Antibody Fv edits against a Paenibacillus acyl carrier protein

The most distinctive residue of the site is the serine of an Asp-Ser-Ile motif, the position at which acyl carrier proteins typically carry their phosphopantetheine arm. The target is an acyl carrier protein from Paenibacillus, possibly a single domain of it, and the binder is an antibody Fv. All structures and binding outcomes here are predictions, with no experimental measurement behind them.

Target sequence: MEIDERIKPCITGIFRHRIEVDEQTNLLKVGVDSINFIRIVVALEEEFDIEIMDAAVKLDNFTSLPRIRSLIAGYLEQRGAGNE

Starting design: VH: EVQLVESGPALVKPTQTLTLTCSFSGFSLSTSEFIISWIRQPPGKALEWLALINDYKGTDYITYSSSLKTRLTISKDTSKSQVVLTMTNMDPVDTATYYCARNEVIISKLIIYFDLWGRGTLVTVSS VL: QPVLTQPPSASGTPGQRVTISCSGSSSKFKVRSASWYQQVPGTAPKLLIYGSTSRPSGVPDRFSGSKSATSASLAISGLQSEDEADYYCAAFYLTRPPTGVFGGGTKLTVL

Folding the sequences together gives this model.
Amino acid sequence: MEIDERIKPCITGIFRHRIEVDEQTNLLKVGVDSINFIRIVVALEEEFDIEIMDAAVKLDNFTSLPRIRSLIAGYLEQRGAGNE
Amino acid sequence: EVQLVESGPALVKPTQTLTLTCSFSGFSLSTSEFIISWIRQPPGKALEWLALINDYKGTDYITYSSSLKTRLTISKDTSKSQVVLTMTNMDPVDTATYYCARNEVIISKLIIYFDLWGRGTLVTVSS
Amino acid sequence: QPVLTQPPSASGTPGQRVTISCSGSSSKFKVRSASWYQQVPGTAPKLLIYGSTSRPSGVPDRFSGSKSATSASLAISGLQSEDEADYYCAAFYLTRPPTGVFGGGTKLTVL
Repeated sequence: MEIDERIKPCITGIFRHRIEVDEQTNLLKVGVDSINFIRIVVALEEEFDIEIMDAAVKLDNFTSLPRIRSLIAGYLEQRGAGNE
Repeated sequence: EVQLVESGPALVKPTQTLTLTCSFSGFSLSTSEFIISWIRQPPGKALEWLALINDYKGTDYITYSSSLKTRLTISKDTSKSQVVLTMTNMDPVDTATYYCARNEVIISKLIIYFDLWGRGTLVTVSS
Repeated sequence: QPVLTQPPSASGTPGQRVTISCSGSSSKFKVRSASWYQQVPGTAPKLLIYGSTSRPSGVPDRFSGSKSATSASLAISGLQSEDEADYYCAAFYLTRPPTGVFGGGTKLTVL
């Protein structure tokens, strides 16, 4: 929940028009091009202070809010647990 | 063998609007995106990026140089394989060679660069 | 406004190694985003290096790129007379919106 409220602006802030992002939103159908995809990834890296590995930077990982949440949570668990 | 060719007037009077066309050919049909930038270069001076358009599934991404954004409009004409740049209120300081260039993106590395350039077209702004 | 800073000129003699620096003015200058272009007078720019270090097919291996935290460098080894040209670094600053930026250019003279 709290992660979702940080993820959503990273996505919605990229588009020129207002969009709603919820559990059911398919981000591929919202019209994500290569430039906007890179902007979303960079926005997430900045928001969460992480570096998403090259292998994870692919459209399949960013098709929905649950997929993005799972990806981000994984990075935060690794770093947050190790970053005492 | 993608080719880019700029076209437009060689001479424009101050206050007039410049319209430049980037025509492209030879690209693969496997490419669903085609990203074009405009860049200019005043004689003897540095390159200056002006604008970018990405053609993707009816949802175009467009961005402009912040210093020139109020004067620039970029658009596409997919039926003619063209990208069009319009620049309003031309001034002698806008005299430059104008290039269109294809942007290439490496998504996995978050890289954007200019991999192919047109030959350029000189536009002189003079009364 | 993001800025990329290059020395305005560089020189060397045939056979020497020359480096040209490119420094970003902002923390948003990503080292892996720099690219380098050669412009022979009277011609369009040509891609030499992308991603700070990668060389496209057809570019001689005496051209190389390197990087550090906020800067990139182009190196030309075995300098030749035909390397006399203007050299530009560029990057897309991944701001909101993303912004393309060129350095001021470096005029390389081969003595």

Binder residues are marked HC (heavy chain) or LC (light chain) and numbered sequentially along each chain, not by an antibody numbering scheme. Residues without a chain label belong to the target, where the motif serine is Ser34. Each round edits the working design, the best so far, and is judged against it.

Round 1. The edits are leucine in place of HC Asn54 and tryptophan in place of LC Leu94. HC Asn54, in CDR-H2, hydrogen-bonds to Asp33 and touches Ile35, while LC Leu94, in CDR-L3, lies against Ile38 and Val42. The variant is predicted to lose a great deal of affinity and is discarded. No reliable bound arrangement emerges. Leucine cannot keep the hydrogen bond and tryptophan may be too bulky, but either edit could be responsible.

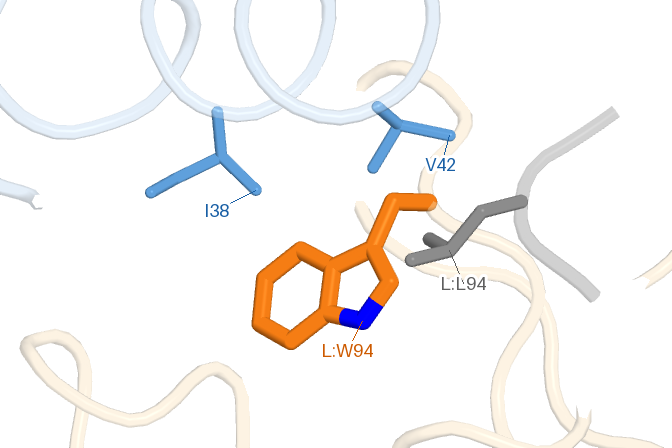
Tryptophan in place of LC Leu94 near Ile38 and Val42, with the old side chain gray, the new one orange and target residues blue. Each close-up shows one of several predicted models, with close polar atoms joined by dashes; some don't hold up in repeat predictions, and the text doesn't count them.

Round 2. The edit is asparagine in place of HC Ile107, a CDR-H3 residue resting on Ser34 and Phe37. Placed in the working design, it shifts predicted binding very unfavorably and is dropped. The variant cannot be positioned on the target with confidence. A polar amide is probably a poor substitute for hydrocarbon against the ring of Phe37.

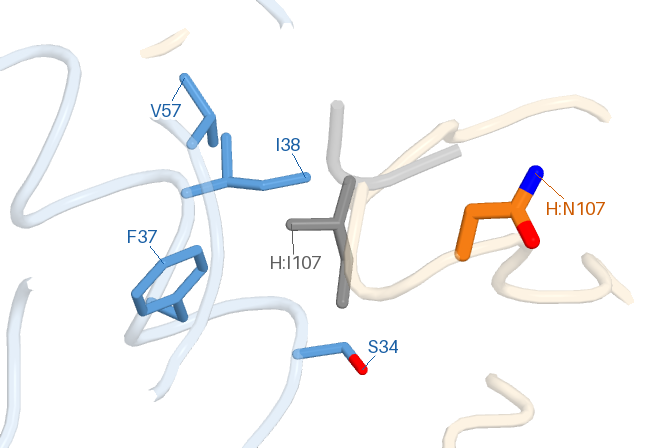
Asparagine in place of HC Ile107, overlaid on the earlier pose with Ser34, Phe37, Ile38 and Val57.

Round 3. The edit is aspartate in place of HC Tyr61, which contacts Ile35 and Arg39 from CDR-H2. Given this edit, the binder is expected to bind about as before, so the tyrosine stays. The aspartate forms a salt bridge with Arg16 and a hydrogen bond to Asn36, but sits near the like charge of Asp33, and HC Asn54 loses touch with Ile35. The polar gains plausibly just offset the repulsion and lost packing.

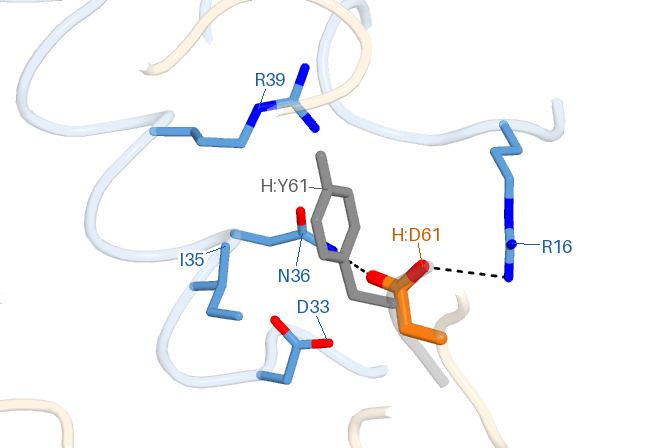
Aspartate in place of HC Tyr61, with Arg16, Asp33, Ile35, Asn36 and Arg39.

Round 4. The edits are arginine in place of HC Asn54, the hydrogen-bond partner of Asp33, and glutamine in place of LC Pro98, which leans on Arg39. This form is computed to perform far worse than the working design and is set aside. Its bound geometry is uncertain. Arginine complements Asp33 in charge but may be too long for the space, although the loss of proline could equally have disturbed CDR-L3.

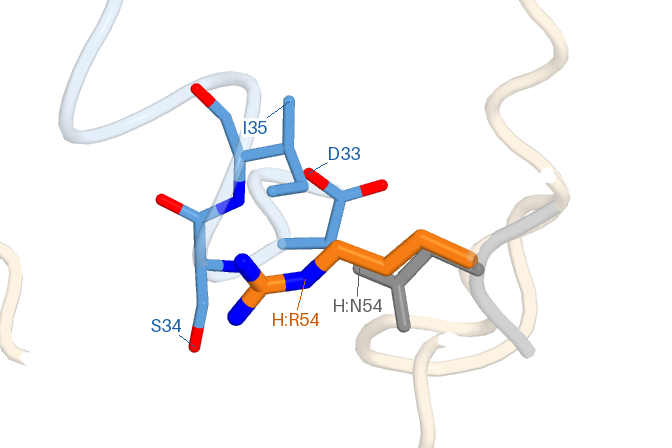
Arginine in place of HC Asn54, overlaid on the earlier pose with Asp33, Ser34 and Ile35.

Round 5. The edits are tyrosine in place of HC Ser108 and serine in place of HC Ile112, both in CDR-H3. The original serine grazes Asp54 and Val57, and the isoleucine grazes Ile35 and Ile38. Set against the working design, the variant shows greatly inferior predicted binding and is not kept. No dependable pose is obtained, and such faint original contacts do not explain the loss. Crowding by the tyrosine or a change in loop shape is possible.

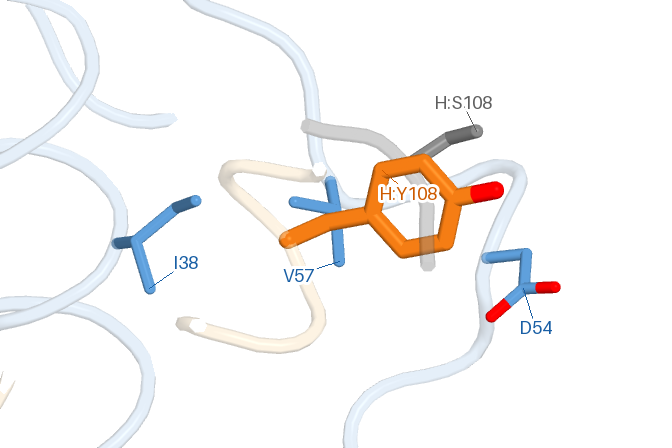
Tyrosine in place of HC Ser108, overlaid on the earlier pose with Ile38, Asp54 and Val57.

Round 6. The edits are phenylalanine in place of LC Leu94, which meets Ile38 and Val42, and alanine in place of LC Pro98, which meets Arg39. Carrying both, the binder is predicted to bind better, and it becomes the working design. LC Phe94 keeps the leucine's partners and extends to Arg39, while LC Ala98 makes no persistent contact. The broader ring may cover this largely nonpolar helix face more fully, though its effect cannot be separated from that of the alanine.

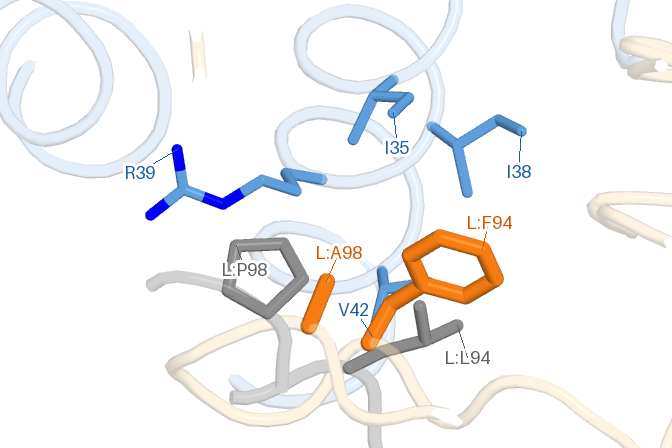
Phenylalanine in place of LC Leu94 and alanine in place of LC Pro98, with Ile35, Ile38, Arg39 and Val42.

Round 7. The edits are glycine in place of HC Tyr56 and valine in place of LC Phe94. The CDR-H2 tyrosine lies along Gly31, Val32 and Asp33, and the phenylalanine spans Ile38, Arg39 and Val42. The variant loses predicted affinity, so both rings are retained. The glycine only brushes Asp33, and the valine no longer reaches Arg39. HC Ile112 settles against Ile38, but HC Glu33 loses its packing on Ser34. Reduced surface coverage at either edited position is a likely cause.

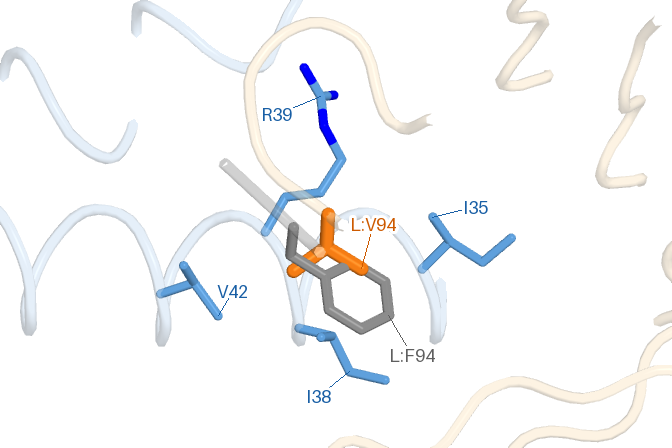
Valine in place of LC Phe94, with Ile35, Ile38, Arg39 and Val42.

Round 8. The edit is lysine in place of HC Leu110, which sits against Ile38, Val41 and Val57 from CDR-H3. It shifts modelled binding favorably and enters the working design. The lysine still lies on Ile38, and it adds a salt bridge with Glu45 and a hydrogen bond to the backbone of Ile52, while LC Arg32 gives up its own bridge to Glu45. Lysine seems to suit this border, where its methylenes can cross a nonpolar patch and its amine can reach an acid beyond.

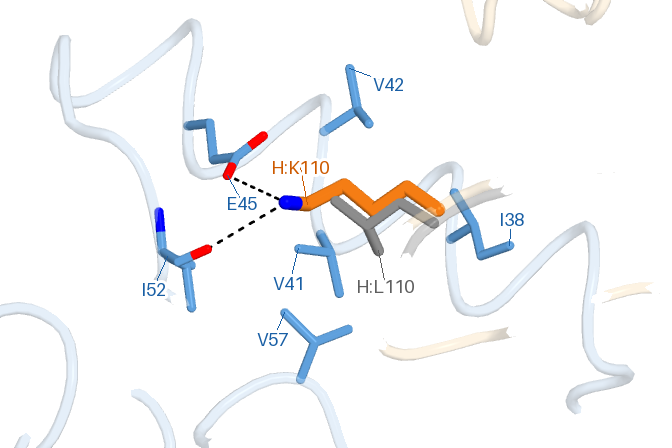
Lysine in place of HC Leu110, with Ile38, Val41, Val42, Glu45, Ile52 and Val57.

Round 9. The edit is asparagine in place of HC Val105, a CDR-H3 residue in contact with Ser34. With it, the binder is predicted to bind much worse, and the valine stays. The variant finds no well-defined placement. Asparagine may pack poorly here or alter the loop's conformation, but the valine's modest contact does not account for so large an effect.

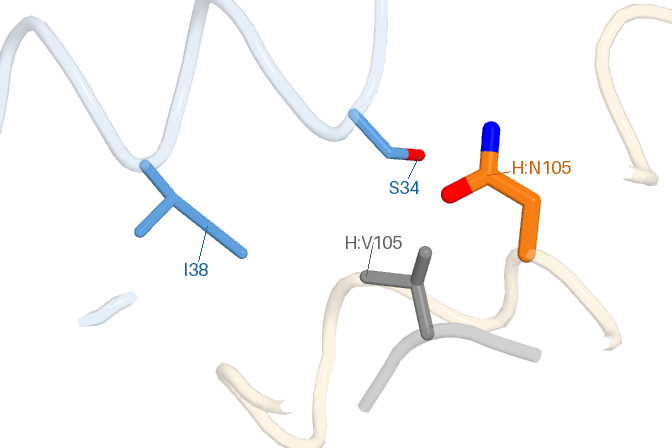
Asparagine in place of HC Val105, overlaid on the earlier pose with Ser34 and Ile38.

Round 10. The edits are histidine in place of HC Val105, beside Ser34, and tyrosine in place of LC Phe94, over Ile38, Arg39 and Val42. This form is predicted to perform on a par with the working design and is not adopted. The histidine hydrogen-bonds to Ser34 and packs against it and Ile35, while the tyrosine trades Val42 for Ile35. HC Asn54, HC Tyr56 and HC Thr59 gain contacts around Asp33 and Ser34, as HC Glu33 and HC Ile35 lose some. Polarity alone therefore seems not to explain round 9, and the histidine ring may supply packing that asparagine lacks.

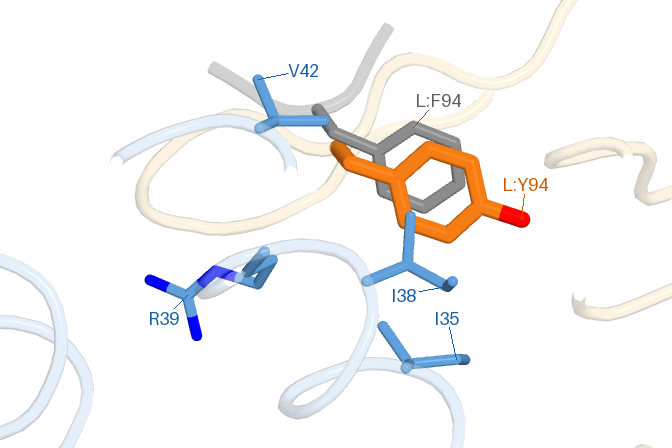
Tyrosine in place of LC Phe94, with Ile35, Ile38, Arg39 and Val42.

Round 11. The edits are asparagine in place of HC Asp55, which has no lasting target contact, and valine in place of HC Ile107, which touches Ser34 and Phe37. The variant's computed binding proves superior, and both edits are carried forward. The valine keeps only Phe37, and the asparagine remains out of contact. HC Tyr61 moves from Ile35 to Gly31 and Asp33, HC Lys110 gains Val42, and HC Glu33 loses its packing and backbone hydrogen bond at Ser34. Removing a negative charge may ease the approach to an acidic target, or the smaller hydrophobe may seat better, but neither edit is tested alone.

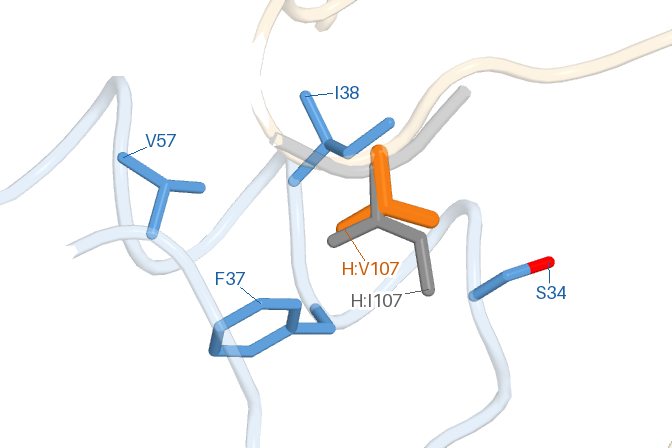
Valine in place of HC Ile107, with Ser34, Phe37, Ile38 and Val57.

Round 12. The edits are phenylalanine in place of LC Tyr93, which makes no regular target contact, and glycine in place of LC Arg96, which touches Gly13 and lies near the like charge of Arg39. Carrying them, the binder is expected to bind like the working design, which stays unchanged. LC Phe93 also stays clear of the target. The glycine takes over a backbone hydrogen bond to Arg39 from LC Thr95, which bonds to Glu46 instead, and LC Ala98 loses the contact it has by now formed with Arg39. CDR-L3 appears to exchange one set of interactions for an equivalent one.

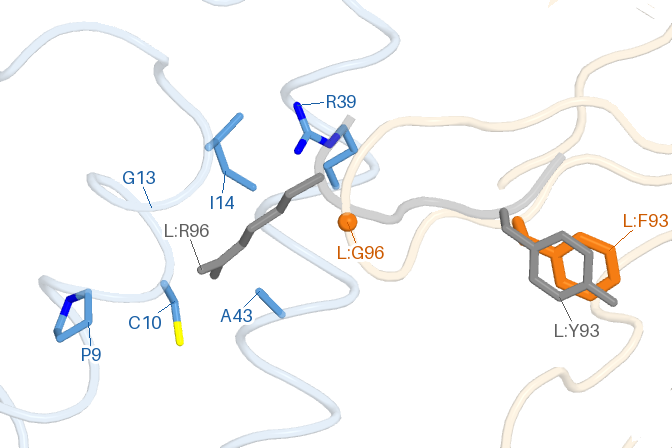
Glycine in place of LC Arg96 and phenylalanine in place of LC Tyr93, with Gly13, Ile14, Arg39 and Ala43.

Round 13. The edit is glycine in place of LC Arg96 alone, again removing the side chain next to Gly13 and Arg39. The variant roughly keeps its predicted affinity and is not taken up. The contacts rearrange just as in round 12, suggesting that the hydroxyl of LC Tyr93 matters little. Relief from repulsion by Arg39 may be balanced by lost packing.

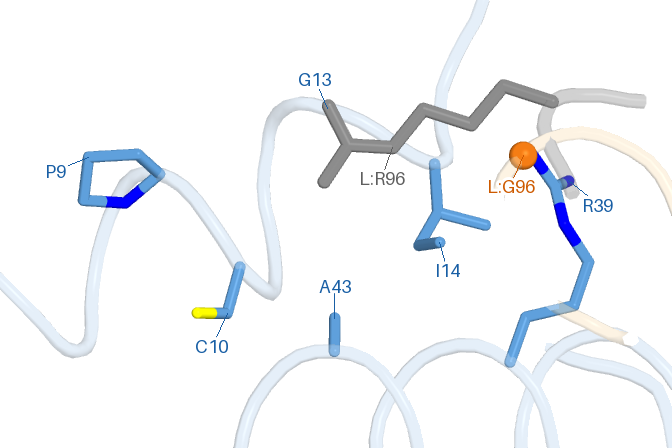
Glycine in place of LC Arg96, with Gly13, Ile14, Arg39 and Ala43.

Round 14. The edits are leucine in place of HC Lys110 and leucine in place of LC Phe94. The lysine crosses Ile38 and Val42 to pair with Glu45, and the phenylalanine covers Ile38, Arg39 and Val42. Together the edits shift predicted binding unfavorably and are rejected. HC Leu110 touches Ile38 and Val41, with no salt bridge. LC Leu94 loses Ile38 but adds a backbone hydrogen bond to Arg39. HC Tyr61 leaves Gly31 and Asp33, and HC Glu33 regains its bond to the Ser34 backbone while nearing the like charge of Asp33. Round 8 suggests that losing the lysine contributes, and the missing ring may add to the cost.

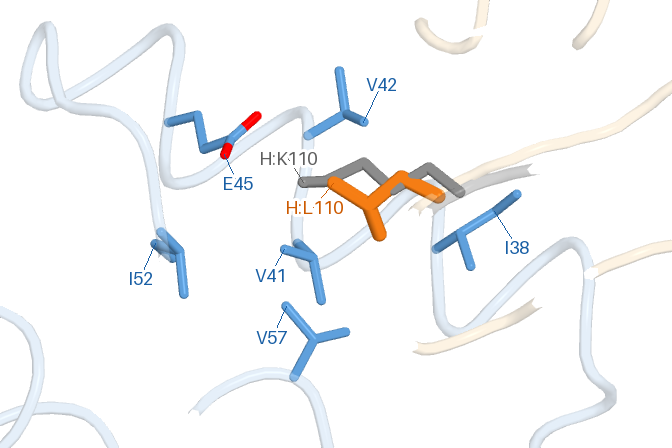
Leucine in place of HC Lys110, with Ile38, Val41, Val42, Glu45, Ile52 and Val57.

Round 15. The edits are phenylalanine in place of HC Tyr61, which rests on Gly31 and Asp33, and isoleucine in place of HC Ser108, which rests on Asp54. Given these, the binder is predicted to bind worse, so neither is kept. Both new residues hold the old contacts, the phenylalanine adds Val32, and HC Lys109 packs against Asp54. HC Lys110 trades Val42 for a hydrogen bond to the Ile52 backbone. These contacts do not explain the decline, though each edit removes a hydroxyl near a target aspartate and may leave it less well solvated.

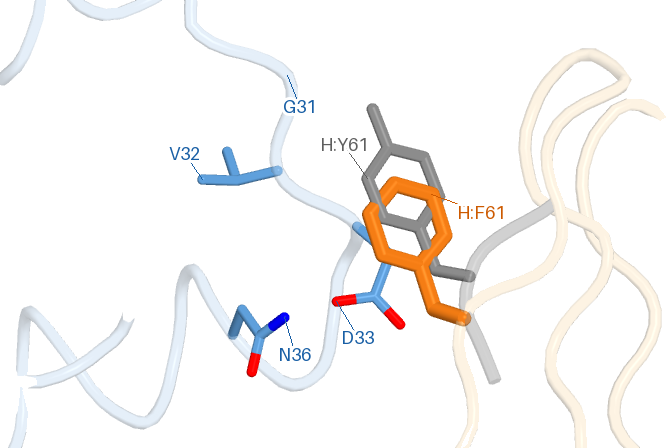
Phenylalanine in place of HC Tyr61, with Gly31, Val32, Asp33 and Asn36.

Round 16. The edits are leucine in place of HC Lys110, the partner of Ile38, Val42 and Glu45, and alanine in place of LC Arg96, the neighbor of Gly13 and Arg39. This form is modelled to perform worse than the working design and is discarded. The leucine lies on Ile38, Val41 and Val57, and the alanine scarcely reaches Arg39. As in round 14, HC Tyr61 withdraws and HC Glu33 approaches Asp33. Since glycine is tolerated at LC position 96, the lysine's lost salt bridge is the likelier cause.

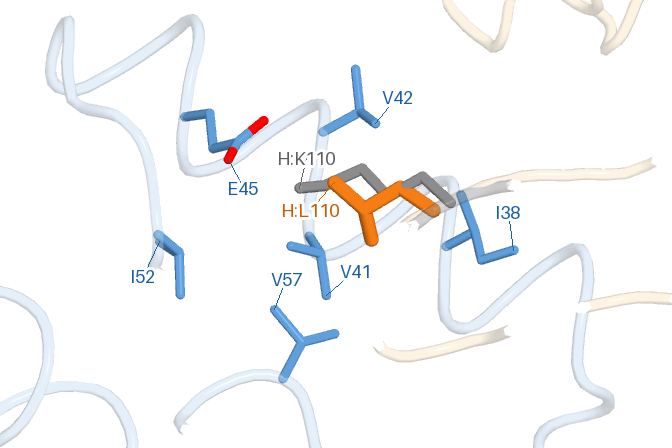
Leucine in place of HC Lys110, with Ile38, Val41, Val42, Glu45, Ile52 and Val57.

The best design overall is that of round 11, which differs from the start by HC Asn55, HC Val107, HC Lys110, LC Phe94 and LC Ala98. It is predicted to bind far better than the starting design, through a confidently modelled interface.

Final design: VH: EVQLVESGPALVKPTQTLTLTCSFSGFSLSTSEFIISWIRQPPGKALEWLALINNYKGTDYITYSSSLKTRLTISKDTSKSQVVLTMTNMDPVDTATYYCARNEVIVSKKIIYFDLWGRGTLVTVSS VL: QPVLTQPPSASGTPGQRVTISCSGSSSKFKVRSASWYQQVPGTAPKLLIYGSTSRPSGVPDRFSGSKSATSASLAISGLQSEDEADYYCAAFYFTRPATGVFGGGTKLTVL

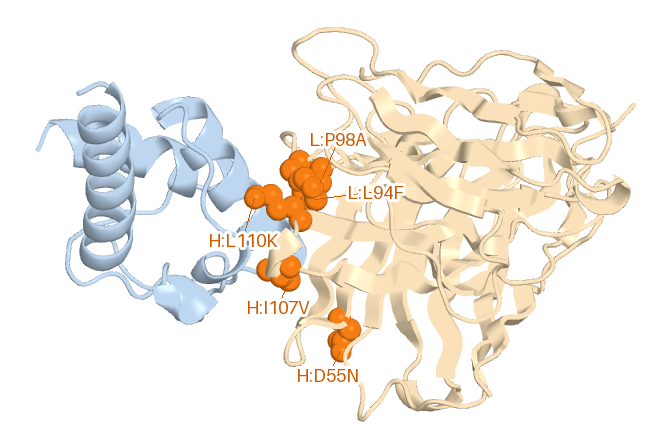
The whole final complex, with the target pale blue, the binder pale orange and side chains that differ from the start as orange spheres.

The predictions favor a binder that covers the nonpolar helix face from Ile35 to Val42 and meets the acids around it with positive or polar groups. The best-supported choice is lysine at HC position 110, which crosses Ile38 and Val42 to reach Glu45. In the final model LC Arg32 also pairs with Glu45, and HC Lys109 with Asp54. Phe37 appears to need a hydrophobe such as valine or isoleucine at HC position 107, while HC Leu52 and HC Ile112 cover Ile35. On evidence from combined edits only, the predictions also favor phenylalanine or tyrosine at LC position 94 over Ile38 and Arg39, HC Asn54 as hydrogen-bond partner for Asp33 and Ser34, and HC Tyr56 along the adjoining loop. LC positions 93 and 96 allow some latitude, as did HC position 61 for aspartate early on. The clearest things to avoid are asparagine at HC position 105 or 107 and a return to leucine at HC position 110. Larger replacements for HC Asn54 or HC Ser108 are also suspect, although each was tried only alongside another edit.